# Tuning an antibody Fv against an HxlR-family transcriptional regulator

The target is a bacterial transcriptional regulator of the HxlR family: MATQQKSLCPINLALEVFGDRWSLLIVRDMMFAGKRHFREFLQSEEGISSNILTERLGKLVECGVLGKTDDPTHKQKAIYSLTPMGIDLLPVVTQIGIWGRKHTAATKASGAPAAALEKGGPPLQKKMRASLRKAHLGRADTA

The starting binder is an antibody Fv: VH: QVQLQQSGAELVKPGASVKLSCKASGYTFTSHSMYWVKQRPGQGLEWIGEILPRSGLTNFNEKFKSKATLTVDKSSSTAYMQLSSLTSEDSAVYYCTRSLSSGYWGQGTLVTVSA VL: DIQMTQSPASLSVSVGETVTITCRASENILLNVAWYQQKQGKSPQLLVYAALILADGVPSRFSGSGSGTQYSLKINSLQSEDFGSYYCQHHLGSRITFGGGTKLEIK

Residues are numbered sequentially along each chain, not by an antibody scheme. Binder residues are labelled heavy or light.

At the start, the heavy chain sits against target Leu42, Gln43 and the loop residue Glu45. The light chain covers target Phe32 to Gly34, Glu40, and a mostly helical stretch from Lys108 to Ser131. All structures and outcomes here are computed predictions, and none has been measured.

## 1. Light leucine 30 to histidine

With light leucine 30 to histidine, the binder is predicted to bind the target much less tightly. The leucine, in CDR-L1, rests against target Met128, while the histidine variant cannot be placed reliably on the target. A polar ring is probably a poor partner for that greasy methionine. The starting design remains the running best.

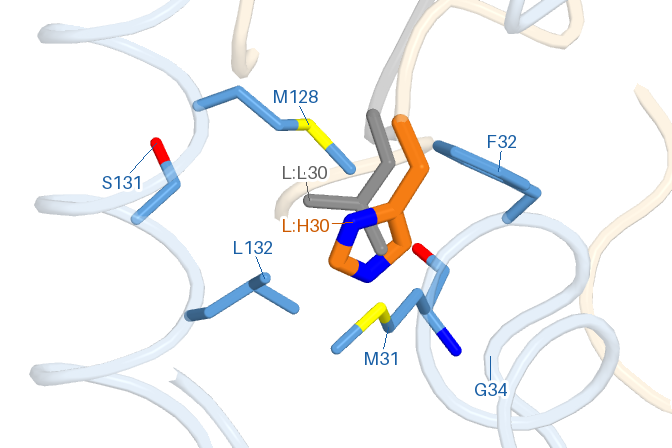
Light leucine 30 to histidine near target Met128, Ser131 and Leu132, with the old side chain gray, the new one orange and the target's residues blue. Dashes in these pictures mark polar contacts in a single prediction; the text counts only contacts that most of the models share.

## 2. Heavy threonine 58 to tyrosine

If the binder takes on heavy threonine 58 to tyrosine, its engagement with the target will likely be impaired. The backbone of this CDR-H2 residue hydrogen-bonds to target Gln43 before the substitution and to target Arg39 after it. The large ring finds no contact of its own, though that alone does not explain the loss. The threonine stays.

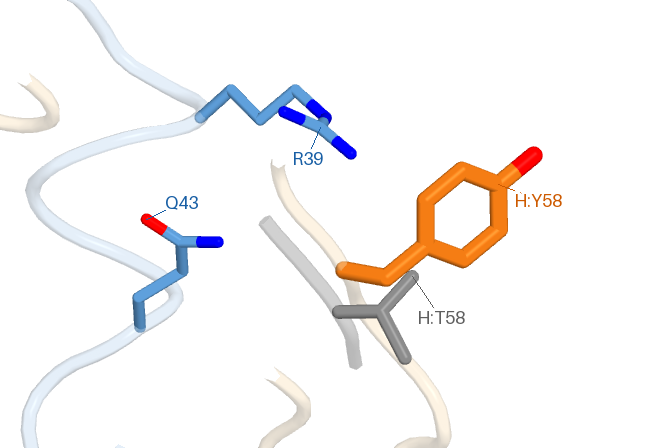
Heavy threonine 58 to tyrosine, with target Arg39 and Gln43.

## 3. Light leucine 52 to proline

What light leucine 52 to proline does to predicted binding is weaken it severely. This CDR-L2 leucine lies against target Ala116 and makes a backbone hydrogen bond to target Lys119. The proline variant has no dependable bound structure. Proline lacks an amide hydrogen and restricts the backbone, so it may distort the loop that makes both contacts. The leucine is kept.

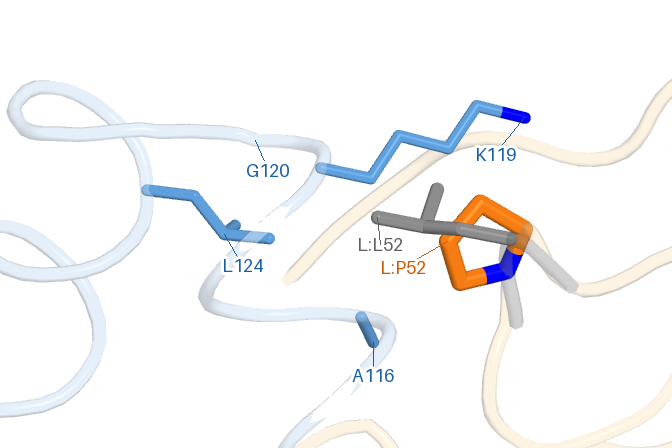
Light leucine 52 to proline, with target Ala116, Lys119, Gly120 and Leu124.

## 4. Heavy asparagine 59 to isoleucine

Variant heavy asparagine 59 to isoleucine comes out with a predicted loss in affinity. The CDR-H2 asparagine only grazes target Gln43. Isoleucine makes fuller contact, but neighbouring heavy Thr58 loses its backbone hydrogen bond to that glutamine. Nonpolar contact with a polar side chain may be a poor exchange, and the substitution is dropped.

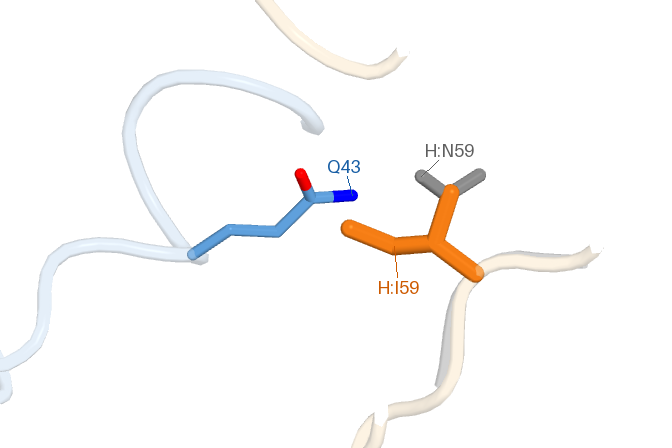
Heavy asparagine 59 to isoleucine, beside target Gln43.

## 5. Light leucine 92 to phenylalanine

Per the model, binding after light leucine 92 to phenylalanine moves upward relative to the running best. In CDR-L3, leucine contacts target Gly34, whereas phenylalanine covers target Ala33 as well. Such small residues leave the backbone exposed, which plausibly suits a flat ring. Elsewhere, heavy Leu57 gains a backbone hydrogen bond to target Gln43, and light Ser94 loses one to target Glu40. This variant becomes the running best.

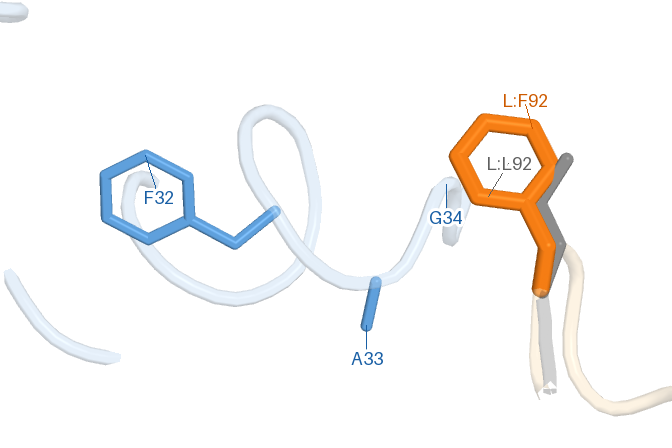
Light leucine 92 to phenylalanine, with target Phe32, Ala33 and Gly34.

## 6. Substitutions at heavy 58 and light 28, 31 and 50

With heavy threonine 58 to tyrosine, light asparagine 28 to glutamine, light leucine 31 to histidine and light alanine 50 to phenylalanine, the binder is predicted to bind less tightly.

Heavy 58 keeps the backbone bond to target Arg39 that threonine makes in the running best. Light Gln28 gives up the asparagine's hydrogen bond to target Ser131, and light His31 only skims target Leu124, where leucine sat snugly. Light Phe50 extends from target Ala112 to Pro113 and Ala116, while light Leu52 loses its hold on target Ala116 and Lys119, perhaps through crowding. Light Ser94 gains hydrogen bonds to target Glu40, but heavy Leu57 loses its bond to target Gln43. No single substitution can be blamed, and none is kept.

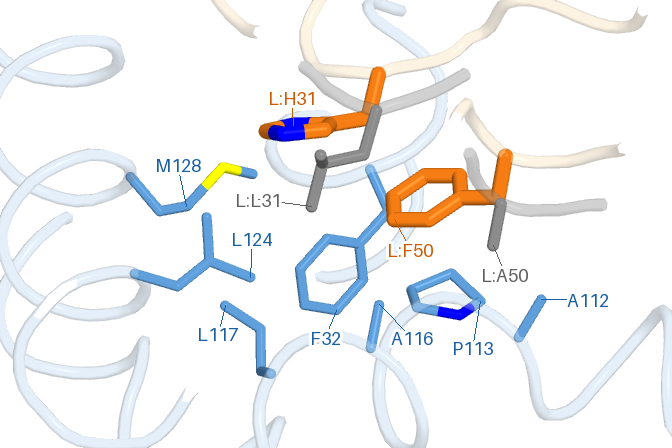
Light alanine 50 to phenylalanine and leucine 31 to histidine, with target Ala112, Pro113, Ala116, Leu124 and Met128.

## 7. Heavy serine 31 to isoleucine

If the binder takes on heavy serine 31 to isoleucine, its engagement will likely be preserved. Both side chains at this CDR-H1 position merely brush target Glu45, so the added hydrophobic bulk seems to have little to bury against. The running best is unchanged.

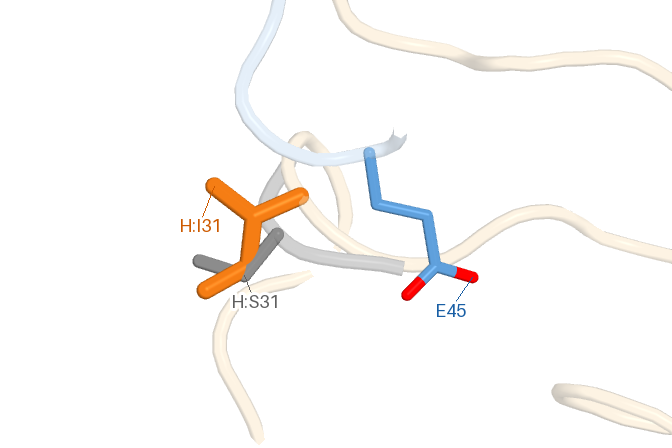
Heavy serine 31 to isoleucine, near target Glu45.

## 8. Light leucine 30 to phenylalanine

What light leucine 30 to phenylalanine does to modelled binding is strengthen it. Leucine contacts target Met128, and phenylalanine spreads across Met128, Ser131 and Leu132 on the same helix. Unlike histidine, it offers a wholly nonpolar ring, which probably buries the methionine and leucine more effectively. It joins light Phe92 in the new running best.

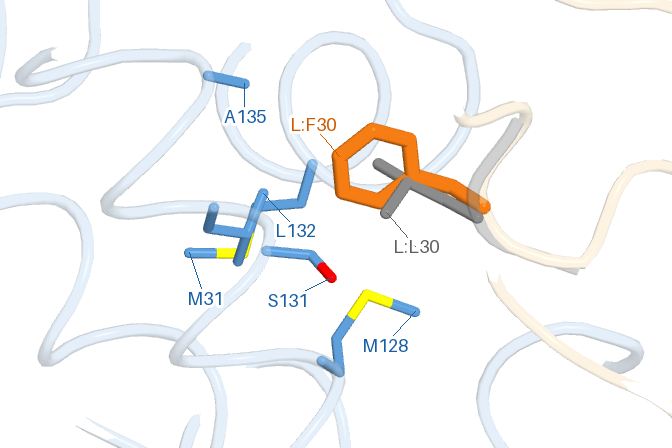
Light leucine 30 to phenylalanine, with target Met31, Met128, Ser131, Leu132 and Ala135.

## 9. Heavy leucine 100 to arginine

Variant heavy leucine 100 to arginine shows essentially no change in predicted affinity. The CDR-H3 leucine has no persistent contact with the target. Arginine brings a positive charge close to target Lys35, and heavy Leu57 loses its backbone bond to target Gln43. Both look unfavourable, so the contacts do not explain the even result. The leucine stays.

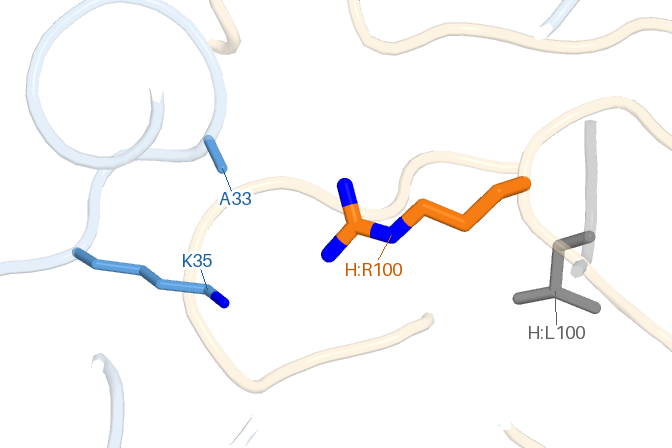
Heavy leucine 100 to arginine, with target Ala33 and Lys35.

## 10. Heavy serine 31 to asparagine

Per the model, binding after heavy serine 31 to asparagine moves neither up nor down. Like serine and isoleucine, asparagine makes only glancing contact with target Glu45. The position seems too peripheral for polarity to matter, and the running best stands.

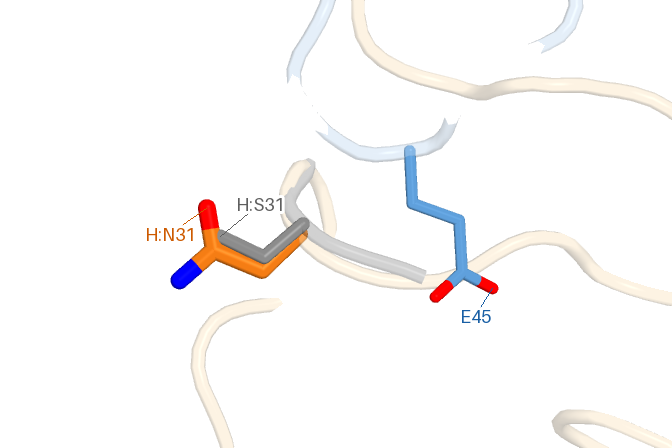
Heavy serine 31 to asparagine, near target Glu45.

## 11. Light aspartate 56 to isoleucine

With light aspartate 56 to isoleucine, the binder is expected to bind far less tightly. The CDR-L2 aspartate lies against target Lys108 and forms a salt bridge with it. Isoleucine cannot pair with that charge, and the model no longer settles on a trustworthy complex. The salt bridge may anchor this edge of the interface, and the aspartate is retained.

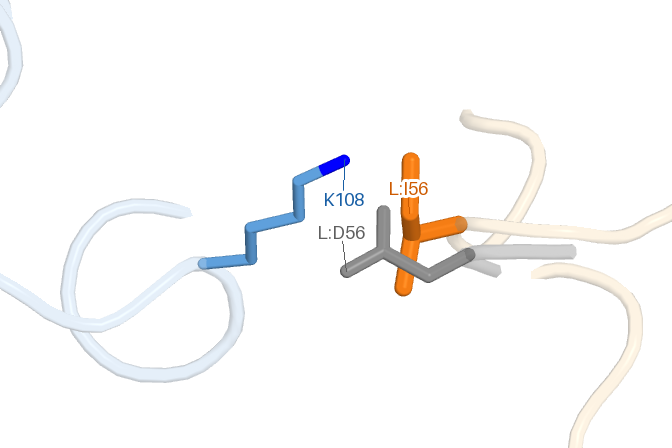
Light aspartate 56 to isoleucine beside target Lys108, with the variant laid onto the earlier design's pose.

## 12. Substitutions at heavy 33 and 57 and light 31 and 92

If the binder takes on heavy serine 33 to leucine, heavy leucine 57 to serine, light leucine 31 to phenylalanine and light phenylalanine 92 to glycine, its engagement will likely be badly impaired.

All the original residues touch the target. Heavy Ser33 makes a backbone bond to Glu45, heavy Leu57 meets Leu42 and Gln43, light Leu31 meets Leu124 and Met128, and light Phe92 covers Ala33 and Gly34. The variant has no credible docked arrangement. Serine and glycine strip away nonpolar surface and the larger replacements may crowd their sites, but these effects cannot be separated. The whole set is discarded.

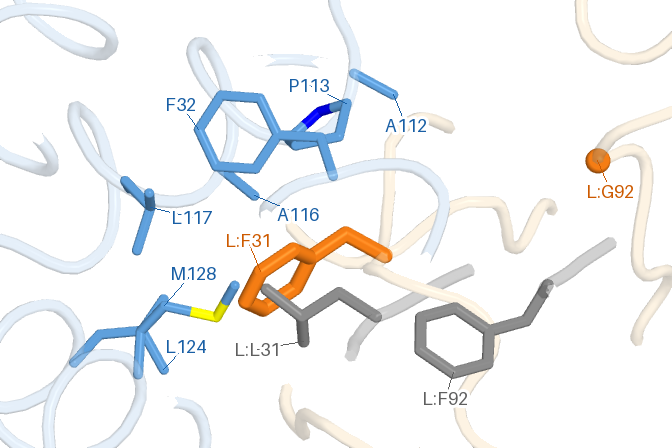
Light leucine 31 to phenylalanine and phenylalanine 92 to glycine, with target residues including Phe32, Leu124 and Met128.

## 13. Heavy arginine 54 to lysine

What heavy arginine 54 to lysine does to predicted binding is leave it about as is. In the running best, this CDR-H2 arginine sits loosely beside target Glu45, Glu46 and Gly47, and lysine does the same. Either keeps a positive charge near the acidic loop, which may be why they are interchangeable. The arginine stays.

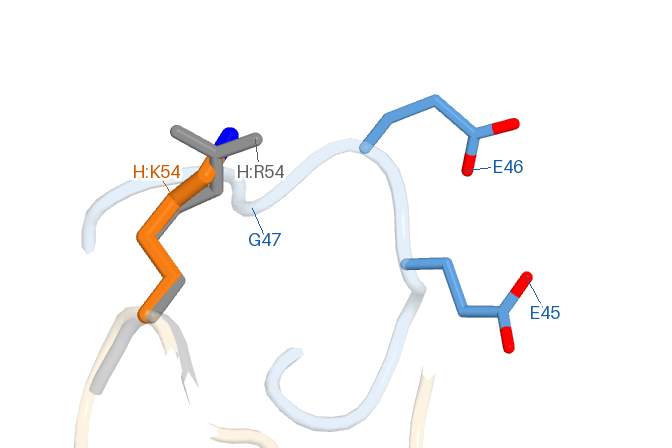
Heavy arginine 54 to lysine, with target Glu45, Glu46 and Gly47.

## 14. Substitutions at heavy 31 and 33 and light 53 and 55

The variant combining heavy serine 31 to asparagine, heavy serine 33 to asparagine, light isoleucine 53 to leucine and light alanine 55 to asparagine shows a predicted gain in affinity.

In CDR-H1, heavy Asn33 keeps the serine's backbone bond to target Glu45 and adds hydrogen bonds to the side chain and backbone of target Gln43. An amide can both donate and accept, which suits a glutamine partner. Heavy Glu50 also comes to rest against that glutamine. In CDR-L2, light Leu53 spans target Ala112, Ala115 and Ala116, where isoleucine contacts just Ala115 in the running best.

Heavy Asn31 still only grazes target Glu45 and was neutral alone, and light 55 stays clear of the target before and after. Heavy Asn33 and light Leu53 are therefore the likelier contributors, though neither is tested alone. All four substitutions enter the running best.

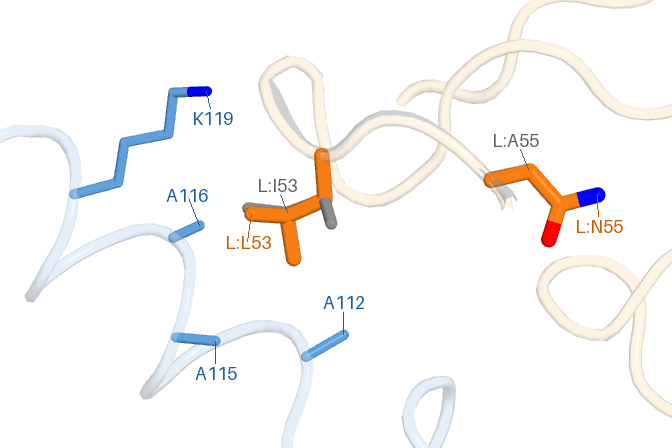
Light isoleucine 53 to leucine and alanine 55 to asparagine, with target Ala112, Ala115, Ala116 and Lys119.

## 15. Heavy arginine 54 to lysine on the updated design

Per the model, binding after heavy arginine 54 to lysine stays about level with the running best. Here the arginine hydrogen-bonds to the backbone of target Glu45. Lysine gives that up for loose contact with the loop, while heavy His32 settles against the same glutamate. Either the bond is worth little or the new contact offsets it. The arginine is kept.

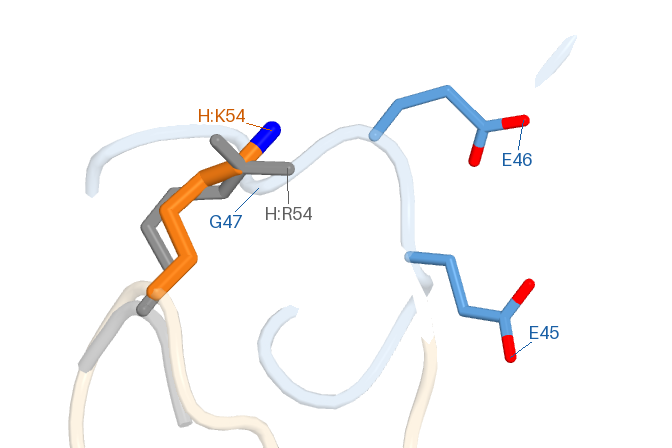
Heavy arginine 54 to lysine, beside target Glu45, Glu46 and Gly47.

## 16. Heavy serine 99 to glycine

With heavy serine 99 to glycine, the binder is predicted to bind about as tightly as before. This CDR-H3 serine hydrogen-bonds to target Glu45 in the starting design but hardly reaches it in the running best. Glycine loses that faint contact, apparently at little cost, and is not carried forward.

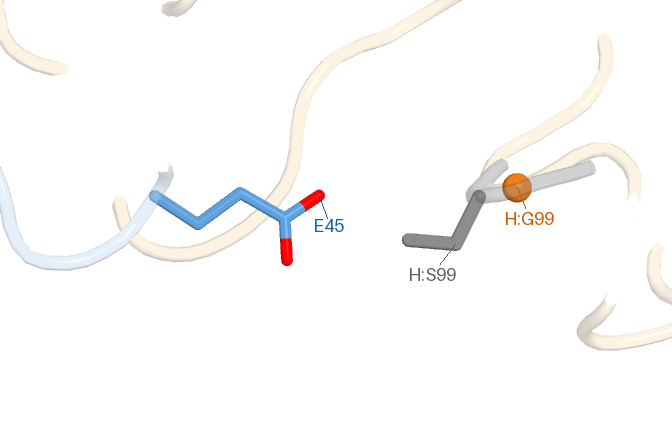
Heavy serine 99 to glycine, near target Glu45.

## 17. Light phenylalanine 30 to tryptophan

If the binder takes on light phenylalanine 30 to tryptophan, its engagement will likely be sharply impaired. Tryptophan meets the same target residues, Met128, Ser131 and Leu132, while light Asp56 loses its close packing with target Lys108. These contacts do not fully explain so large a drop. The bigger ring may shift the light chain, or its polar NH may suit the patch poorly. The phenylalanine stays.

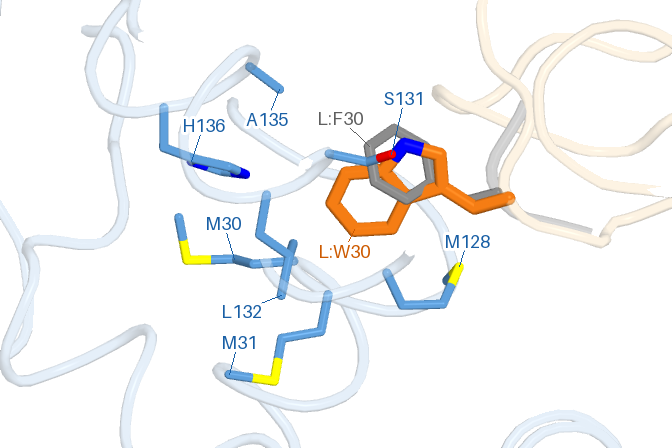
Light phenylalanine 30 to tryptophan, with target residues including Met31, Met128, Ser131 and Leu132.

## The best design and what the target wants

The best design overall is variant 14: VH: QVQLQQSGAELVKPGASVKLSCKASGYTFTNHNMYWVKQRPGQGLEWIGEILPRSGLTNFNEKFKSKATLTVDKSSSTAYMQLSSLTSEDSAVYYCTRSLSSGYWGQGTLVTVSA VL: DIQMTQSPASLSVSVGETVTITCRASENIFLNVAWYQQKQGKSPQLLVYAALLLNDGVPSRFSGSGSGTQYSLKINSLQSEDFGSYYCQHHFGSRITFGGGTKLEIK

It differs from the start by heavy Asn31 and Asn33 and light Phe30, Leu53, Asn55 and Phe92. It is predicted to bind far better than the start, with a confidently modelled interface.

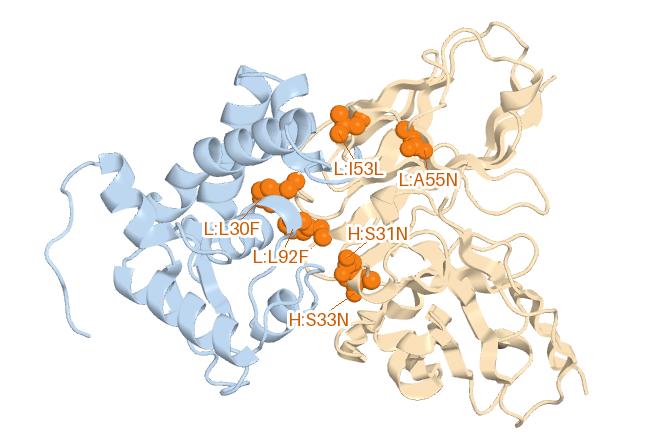
The whole final complex, with the target pale blue, the binder pale orange and the side chains that differ from the start as orange spheres.

The predictions favour phenylalanine at light 30, against target Met128 and Leu132, and at light 92, over target Ala33 and Gly34. They also favour an acidic side chain at light 56 to pair with target Lys108. The best design lays light Leu52 and Leu53 along the target's alanine-rich helix and light Leu31 against target Leu124. On the heavy chain, it meets target Gln43 and Glu45 with hydrogen bonds from Asn33, backed by Leu52 and Leu57, although Asn33 and light Leu53 are supported only as part of a group.

Heavy 31, 54, 99 and 100 tolerate the substitutions tried without predicted benefit. The predictions argue against histidine or tryptophan at light 30, proline at light 52, a hydrophobic replacement for light Asp56, tyrosine at heavy 58 and isoleucine at heavy 59.